Designing a nanobody against Sm protein F

The target is eukaryotic Sm protein F: MDTVSDINPRPFLEEITRKQIIVRLKWGWELRGVLKSSDQYMNLHMLNTEEYVDGKSRGILGEVLVRCNNVLYIRQCPDEK

The starting nanobody, numbered sequentially along its chain, is: DVQLVESGGGLVHPGGSLRLSCAASGRTSSIIAMGWFRQAPGKDREFVAAILLSSGTTYYADSVQGRFTISRDNDKNSVYLQMNSLKPEDTAVYYCAAQEAFSLDNWLTEFDYWGRGTQVTVSS

A model of the two together, with the target as the first chain:
Amino acid sequence: MDTVSDINPRPFLEEITRKQIIVRLKWGWELRGVLKSSDQYMNLHMLNTEEYVDGKSRGILGEVLVRCNNVLYIRQCPDEK
Amino acid sequence: DVQLVESGGGLVHPGGSLRLSCAASGRTSSIIAMGWFRQAPGKDREFVAAILLSSGTTYYADSVQGRFTISRDNDKNSVYLQMNSLKPEDTAVYYCAAQEAFSLDNWLTEFDYWGRGTQVTVSS
Repeated sequence: MDTVSDINPRPFLEEITRKQIIVRLKWGWELRGVLKSSDQYMNLHMLNTEEYVDGKSRGILGEVLVRCNNVLYIRQCPDEK
Repeated sequence: DVQLVESGGGLVHPGGSLRLSCAASGRTSSIIAMGWFRQAPGKDREFVAAILLSSGTTYYADSVQGRFTISRDNDKNSVYLQMNSLKPEDTAVYYCAAQEAFSLDNWLTEFDYWGRGTQVTVSS
């Protein structure tokens, strides 16, 4: 894939703001919750956040600030079924 | 999971116009962006245009800026590429693509689903 993009990432974050998202951390954990906002450094403020490891819930974290440097990827939660 | 079907390709004279369509079906609710890539014979596939489905924010490669317009119709789960002022250099197979995940380092380079492609030929 030969895509070159020097683009502002803010619209992508706004696209998923106030939605249920999955954040995959670089070490393999997933955080699943609602993206409330992001700051100018792309750190993520998440609500109702649940930690998942190997597809299994490890507990509810609640309100979490996720540092951008720890994020591998972000996706929107798909519809159920 | 997601199927993408392109249409609208064809033969056109330089300076002409074509409109490409891409219909998405399947598990489309998680798609964040859709877009178009193209590949000319003997060349690498290159980015053409993309659109964020909720906001409608658009992105274009420099080579097509001002000539091509991407748009969406969320009711039909479809995106369109209006190609104006076509040049022989635009000749390629055009692929529709869809993205459901992005990284903070690489916003529009990891597309998850791809169509079969539609040929666009710009020739005298």

None of these binders has been made or tested, so every structure and binding effect is a prediction.

The first design carries S54R in CDR2 and is predicted to bind better than the starting nanobody. Ser54 hydrogen-bonds to the target's Glu15 and Lys19. Arginine keeps the main-chain bond to Glu15, lies against both residues and reaches the backbone of Glu15 and Thr17. These bonds at the end of a target helix probably outweigh the nearby positive charge of Lys19. This design becomes the parent, the basis for further substitutions and comparisons.

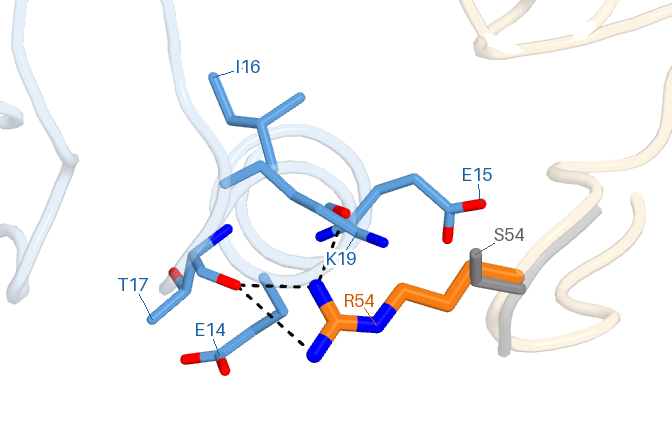
S54R near target Glu15, Thr17 and Lys19, with the old side chain gray, the new one orange and target residues blue. Here and below, any dashes link polar atoms that lie close in one sampled model; the discussion ignores those that don't recur across predictions.

With S29H in CDR1, predicted binding is worse. Ser29 hydrogen-bonds to the backbone of the target's Asp79. Histidine instead rests against Pro78, which the binder's Ser30 stops touching. The ring seems a poor exchange for a small, well-placed hydroxyl, and serine stays.

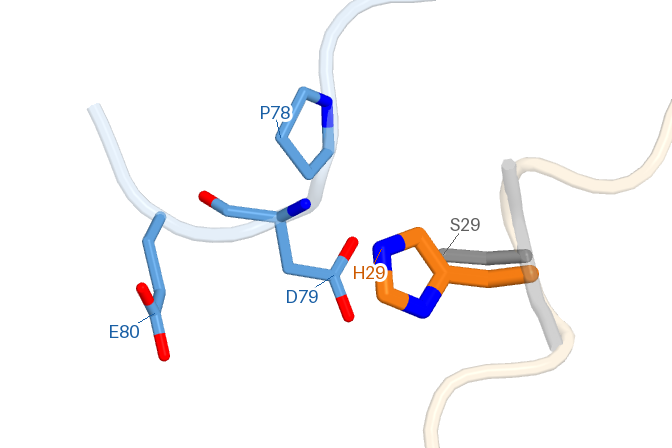
S29H beside target Pro78, Asp79 and Glu80.

S103I, in CDR3, is predicted to bind worse than the parent. Serine only grazes the target's Leu72 and Tyr73, and isoleucine does no more. Although the binder's Ser29 gains a main-chain bond to target Gln76, the substitution is dropped; the contacts do not explain the decline.

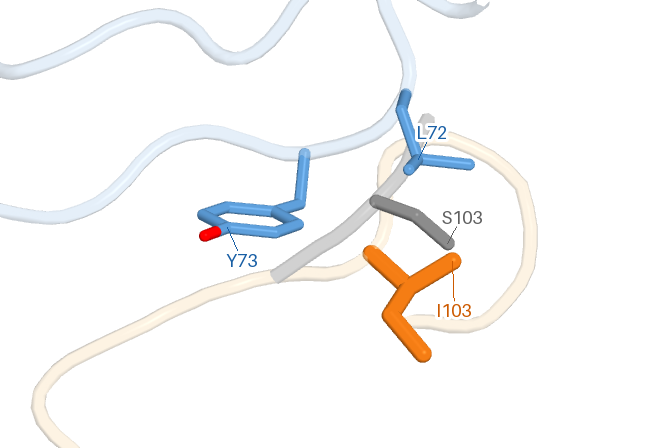
S103I with target Leu72 and Tyr73.

Next comes F102L in CDR3, which is predicted to bind far worse. Phe102 sits among the target's hydrophobic Phe12, Ile16 and Ile74, and its backbone pairs with that of Ile74. The leucine variant cannot be placed reliably on the target. Leucine is hydrophobic too, but may be too small to fill the space between helix and strand.

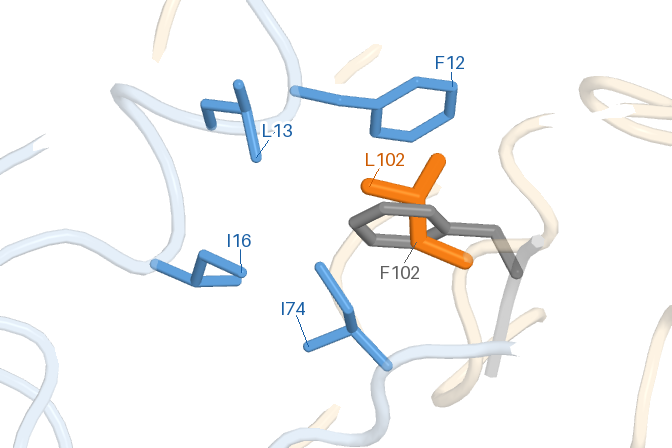
F102L among target Phe12, Leu13, Ile16 and Ile74.

The prediction for Y59K, in CDR2, is much worse binding. Tyr59 lies against the target's Ile7 and Phe12 and hydrogen-bonds to the backbone of Asn8. With lysine, no dependable binding arrangement emerges. A flexible, charged chain is probably a poor cover for this nonpolar surface, so tyrosine remains.

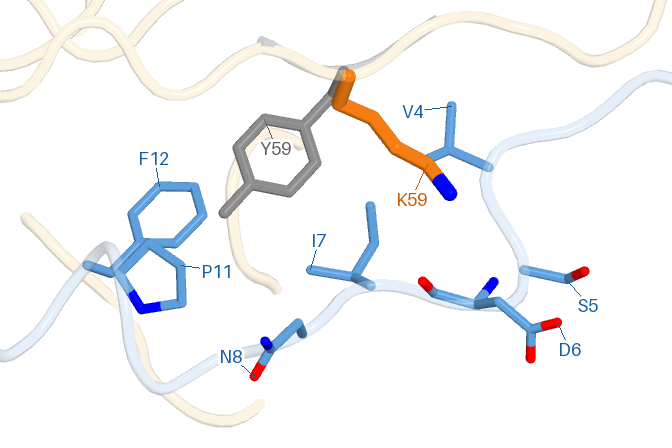
Y59K, laid onto the parent's pose, near target Ile7, Asn8 and Phe12.

S103Q gives a design predicted to bind worse. Like serine, glutamine hardly reaches the target's Leu72 and Tyr73. Elsewhere the binder's Leu108 gains contact with target Val4, while its Trp107 loses Met42. The longer side chain may disturb CDR3 without finding a partner of its own.

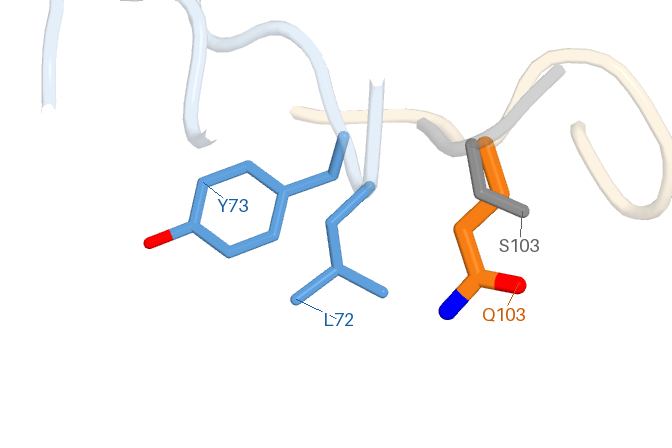
S103Q next to target Leu72 and Tyr73.

When the substitution is F102H, the nanobody is predicted to bind far worse. Its position on the target becomes uncertain, so there are no new contacts to read. Histidine is aromatic but smaller and more polar than phenylalanine, which likely suits the target's Phe12, Ile16 and Ile74 poorly.

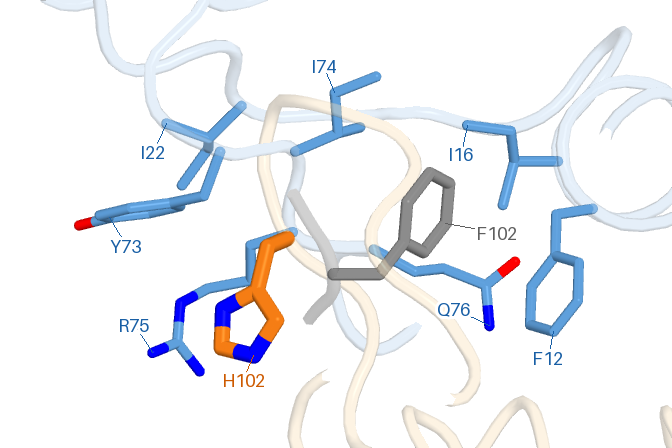
F102H, superimposed on the parent's pose, with target Phe12, Ile16 and Ile74.

F102W is also predicted to bind much worse than the parent. Tryptophan retains the target's Phe12 and Ile74, including the backbone pairing, and touches Leu13 in place of Ile16. Farther along, CDR3 picks up target Met42 and Val4. In CDR1, however, Ile32 loses target Ile16 and Gln76, and Ser30 loses its main-chain bond to Gln76. The larger ring apparently shifts the binder at CDR1's expense, so Phe102 stays.

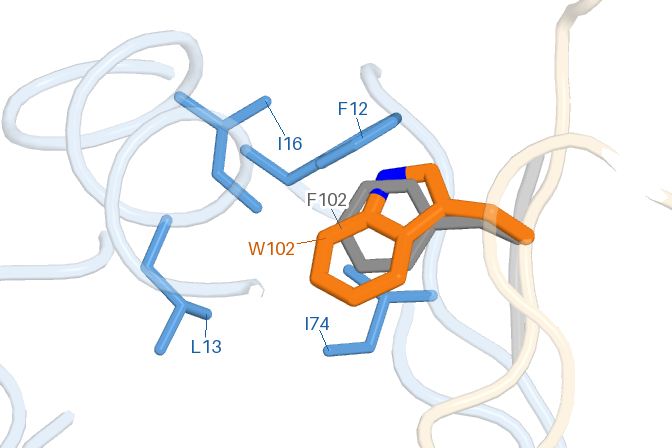
F102W surrounded by target Phe12, Leu13, Ile16 and Ile74.

For E100T in CDR3, the prediction is better binding. Glu100 lies against the target's Arg75 and forms a salt bridge with it. Threonine hydrogen-bonds to Arg75 instead and preserves the backbone pairing with Gln76. In CDR1, Arg27 now meets target Pro78, while Ser29 touches Asp79 and bonds to Gln76 through its main chain. The shorter side chain may let CDR1 settle closer, repaying the lost salt bridge. S54R/E100T is the new parent.

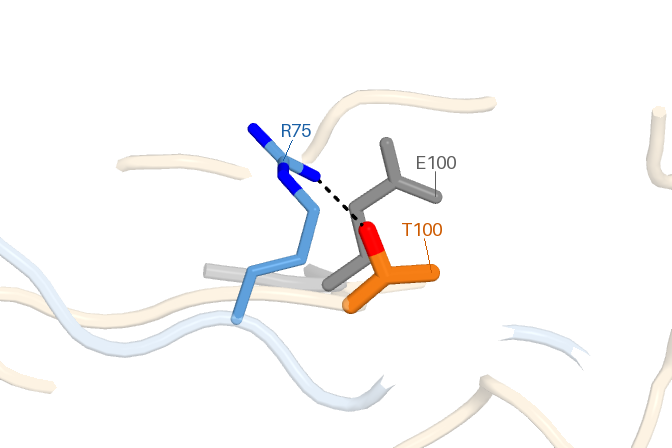
E100T beside target Arg75.

The design with T57Y in CDR2 is predicted to bind worse. Threonine and tyrosine both touch the target's Pro11, so the ring finds no new partner. The binder's Tyr59 gains a hydrogen bond to the backbone of target Asn8, leaving the decline without a clear explanation. Threonine is kept.

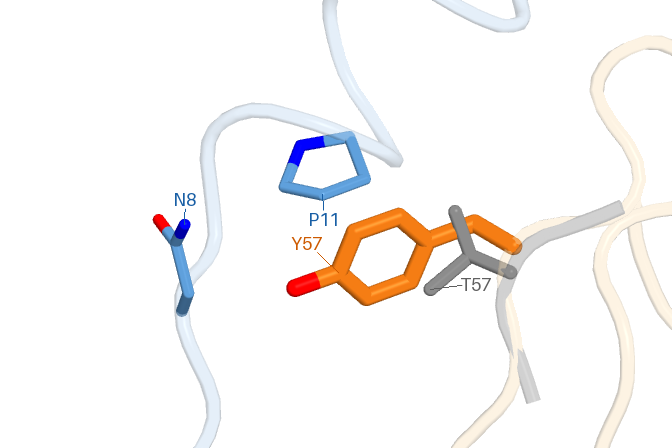
T57Y near target Asn8 and Pro11.

W107P, in CDR3, is predicted to bind far better. Tryptophan contacts the target's Pro9, Phe12 and Met42; proline keeps Pro9 and Phe12 and trades Met42 for Ile7. The binder's Leu104 also comes to rest against target Leu13 and Ile74. A compact ring that restricts the backbone plausibly helps the loop fit this hydrophobic surface. The parent is now S54R/E100T/W107P.

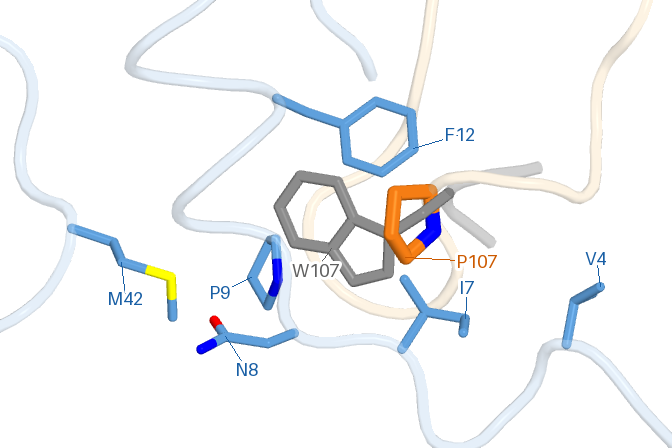
W107P with target Ile7, Pro9, Phe12 and Met42.

With L52K in CDR2, the nanobody is predicted to bind far worse. Leu52 lies along the target's helix at Pro11, Phe12 and Glu15, whereas the lysine variant has no trustworthy modelled position. Glu15 offers an opposite charge, but putting lysine against proline and phenylalanine probably costs more than that attraction returns.

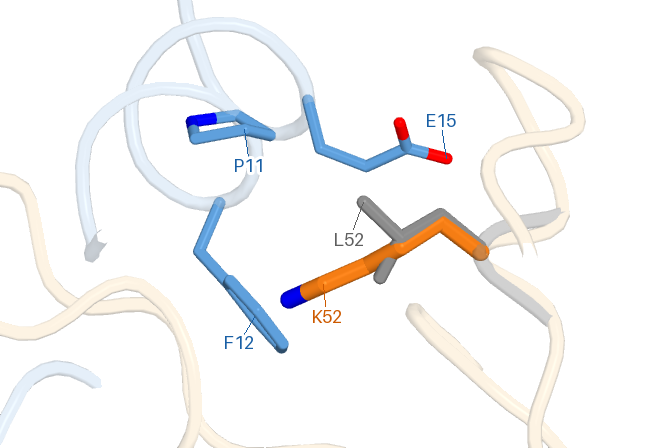
L52K, overlaid on the parent's pose, beside target Pro11, Phe12 and Glu15.

Much worse binding is predicted for F102E. In this parent, Phe102 contacts the target's Phe12, Leu13, Ile16 and Ile74. Glutamate leaves the complex without a convincing structure, presumably because burying a carboxylate among these residues means stripping away its water with little compensation.

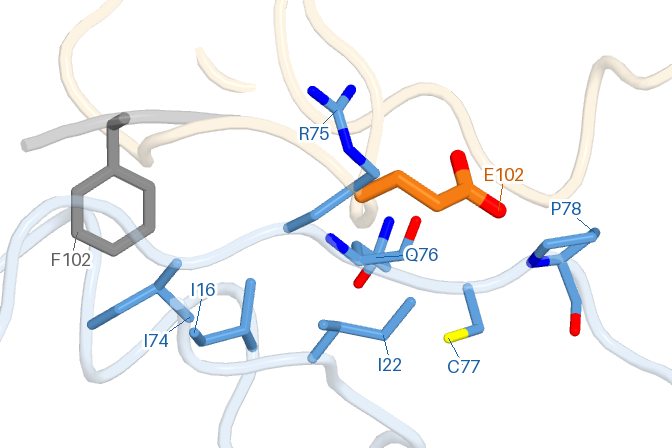
F102E, placed on the parent's pose, near target Ile16, Ile22 and Ile74.

S30G, in CDR1, is predicted to bind about as well as the parent. Glycine gives up serine's contact with the target's Pro78 but keeps the main-chain hydrogen bond to Gln76. This suggests that the backbone does the useful work here. With nothing gained, the parent keeps serine.

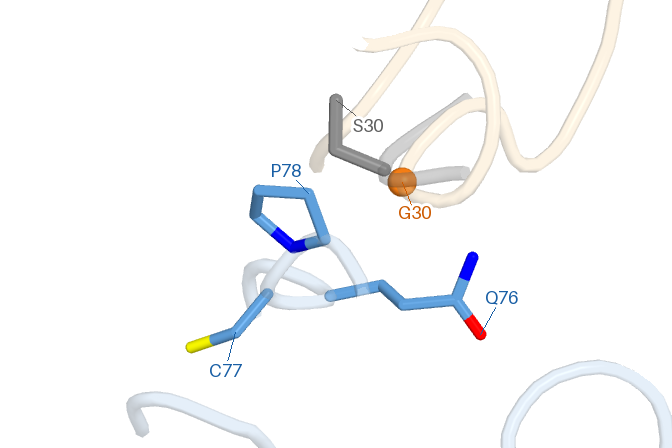
S30G alongside target Gln76, Cys77 and Pro78.

S103D leaves predicted binding essentially unchanged and is not adopted. Serine brushes the target's Leu72 and Tyr73, and aspartate brushes only Leu72. Taken with isoleucine and glutamine, this hints that short polar side chains are tolerated here, although the sparse contacts cannot establish why.

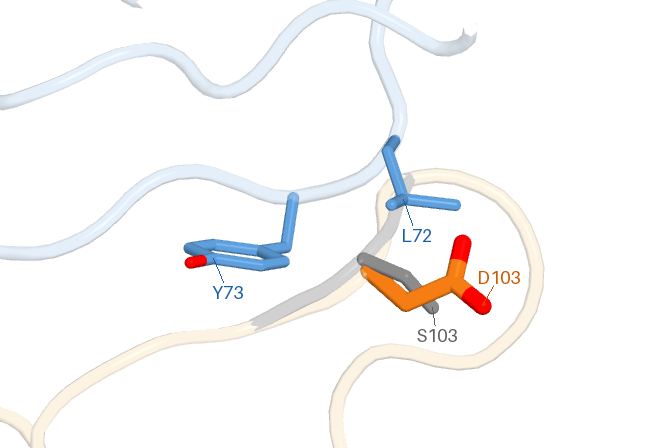
S103D near target Leu72 and Tyr73.

The P107F design is predicted to bind worse. Phenylalanine keeps proline's contacts with the target's Pro9 and Phe12 but loses Ile7. The binder's Thr57 gains target Pro11, while its Leu104 loses Leu13. Both aromatic residues seen at position 107 thus trail proline, supporting the inference that loop shape matters more here than hydrophobic bulk.

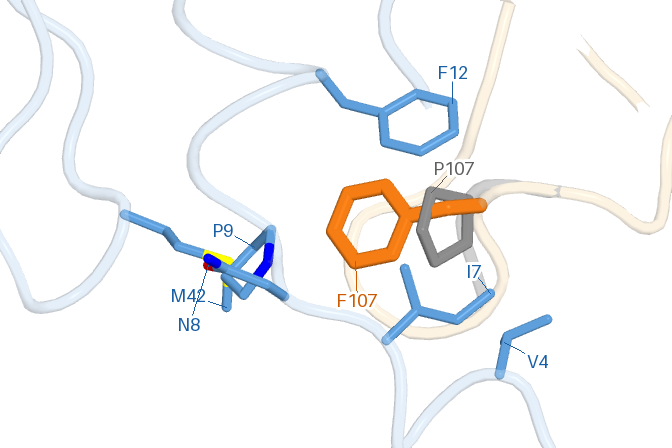
P107F with target Ile7, Pro9 and Phe12.

The best design overall is S54R/E100T/W107P, predicted to bind far better than the starting nanobody, with a confidently modelled interface: DVQLVESGGGLVHPGGSLRLSCAASGRTSSIIAMGWFRQAPGKDREFVAAILLRSGTTYYADSVQGRFTISRDNDKNSVYLQMNSLKPEDTAVYYCAAQTAFSLDNPLTEFDYWGRGTQVTVSS

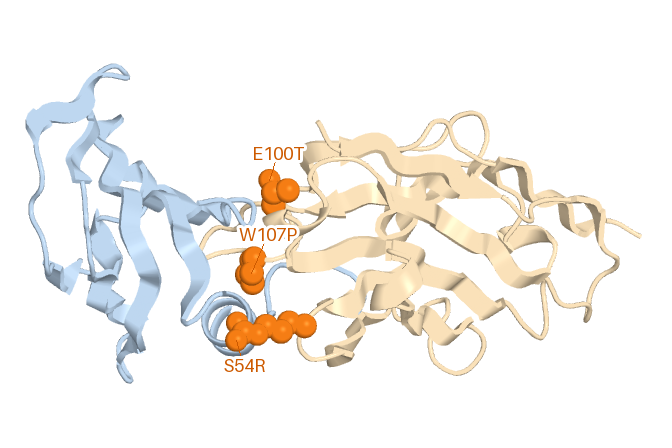
The final complex, with the target pale blue, the binder pale orange and the side chains changed from the start as orange spheres.

The predictions favor a binder that closely covers the target's hydrophobic surface around Ile7, Pro9, Phe12, Leu13, Ile16 and Ile74. Binder position 102 needs phenylalanine, since the smaller, larger, polar and charged replacements all fare far worse. Leu52 and Tyr59 supply nonpolar cover that lysine cannot, and position 107 does best with compact proline, alongside Leu104 and Leu108.

Around that core, the predictions favor hydrogen bonds: arginine at binder position 54 reaching the target's backbone at Glu15 and Thr17, threonine at 100 meeting Arg75, and serine at 29 meeting Asp79. The main chains of binder residues 100 and 102 pair with the target's strand at Gln76 and Ile74, while position 30 tolerates glycine. The changes to avoid are charges on the hydrophobic surface and extra bulk at binder positions 29, 57 and 103.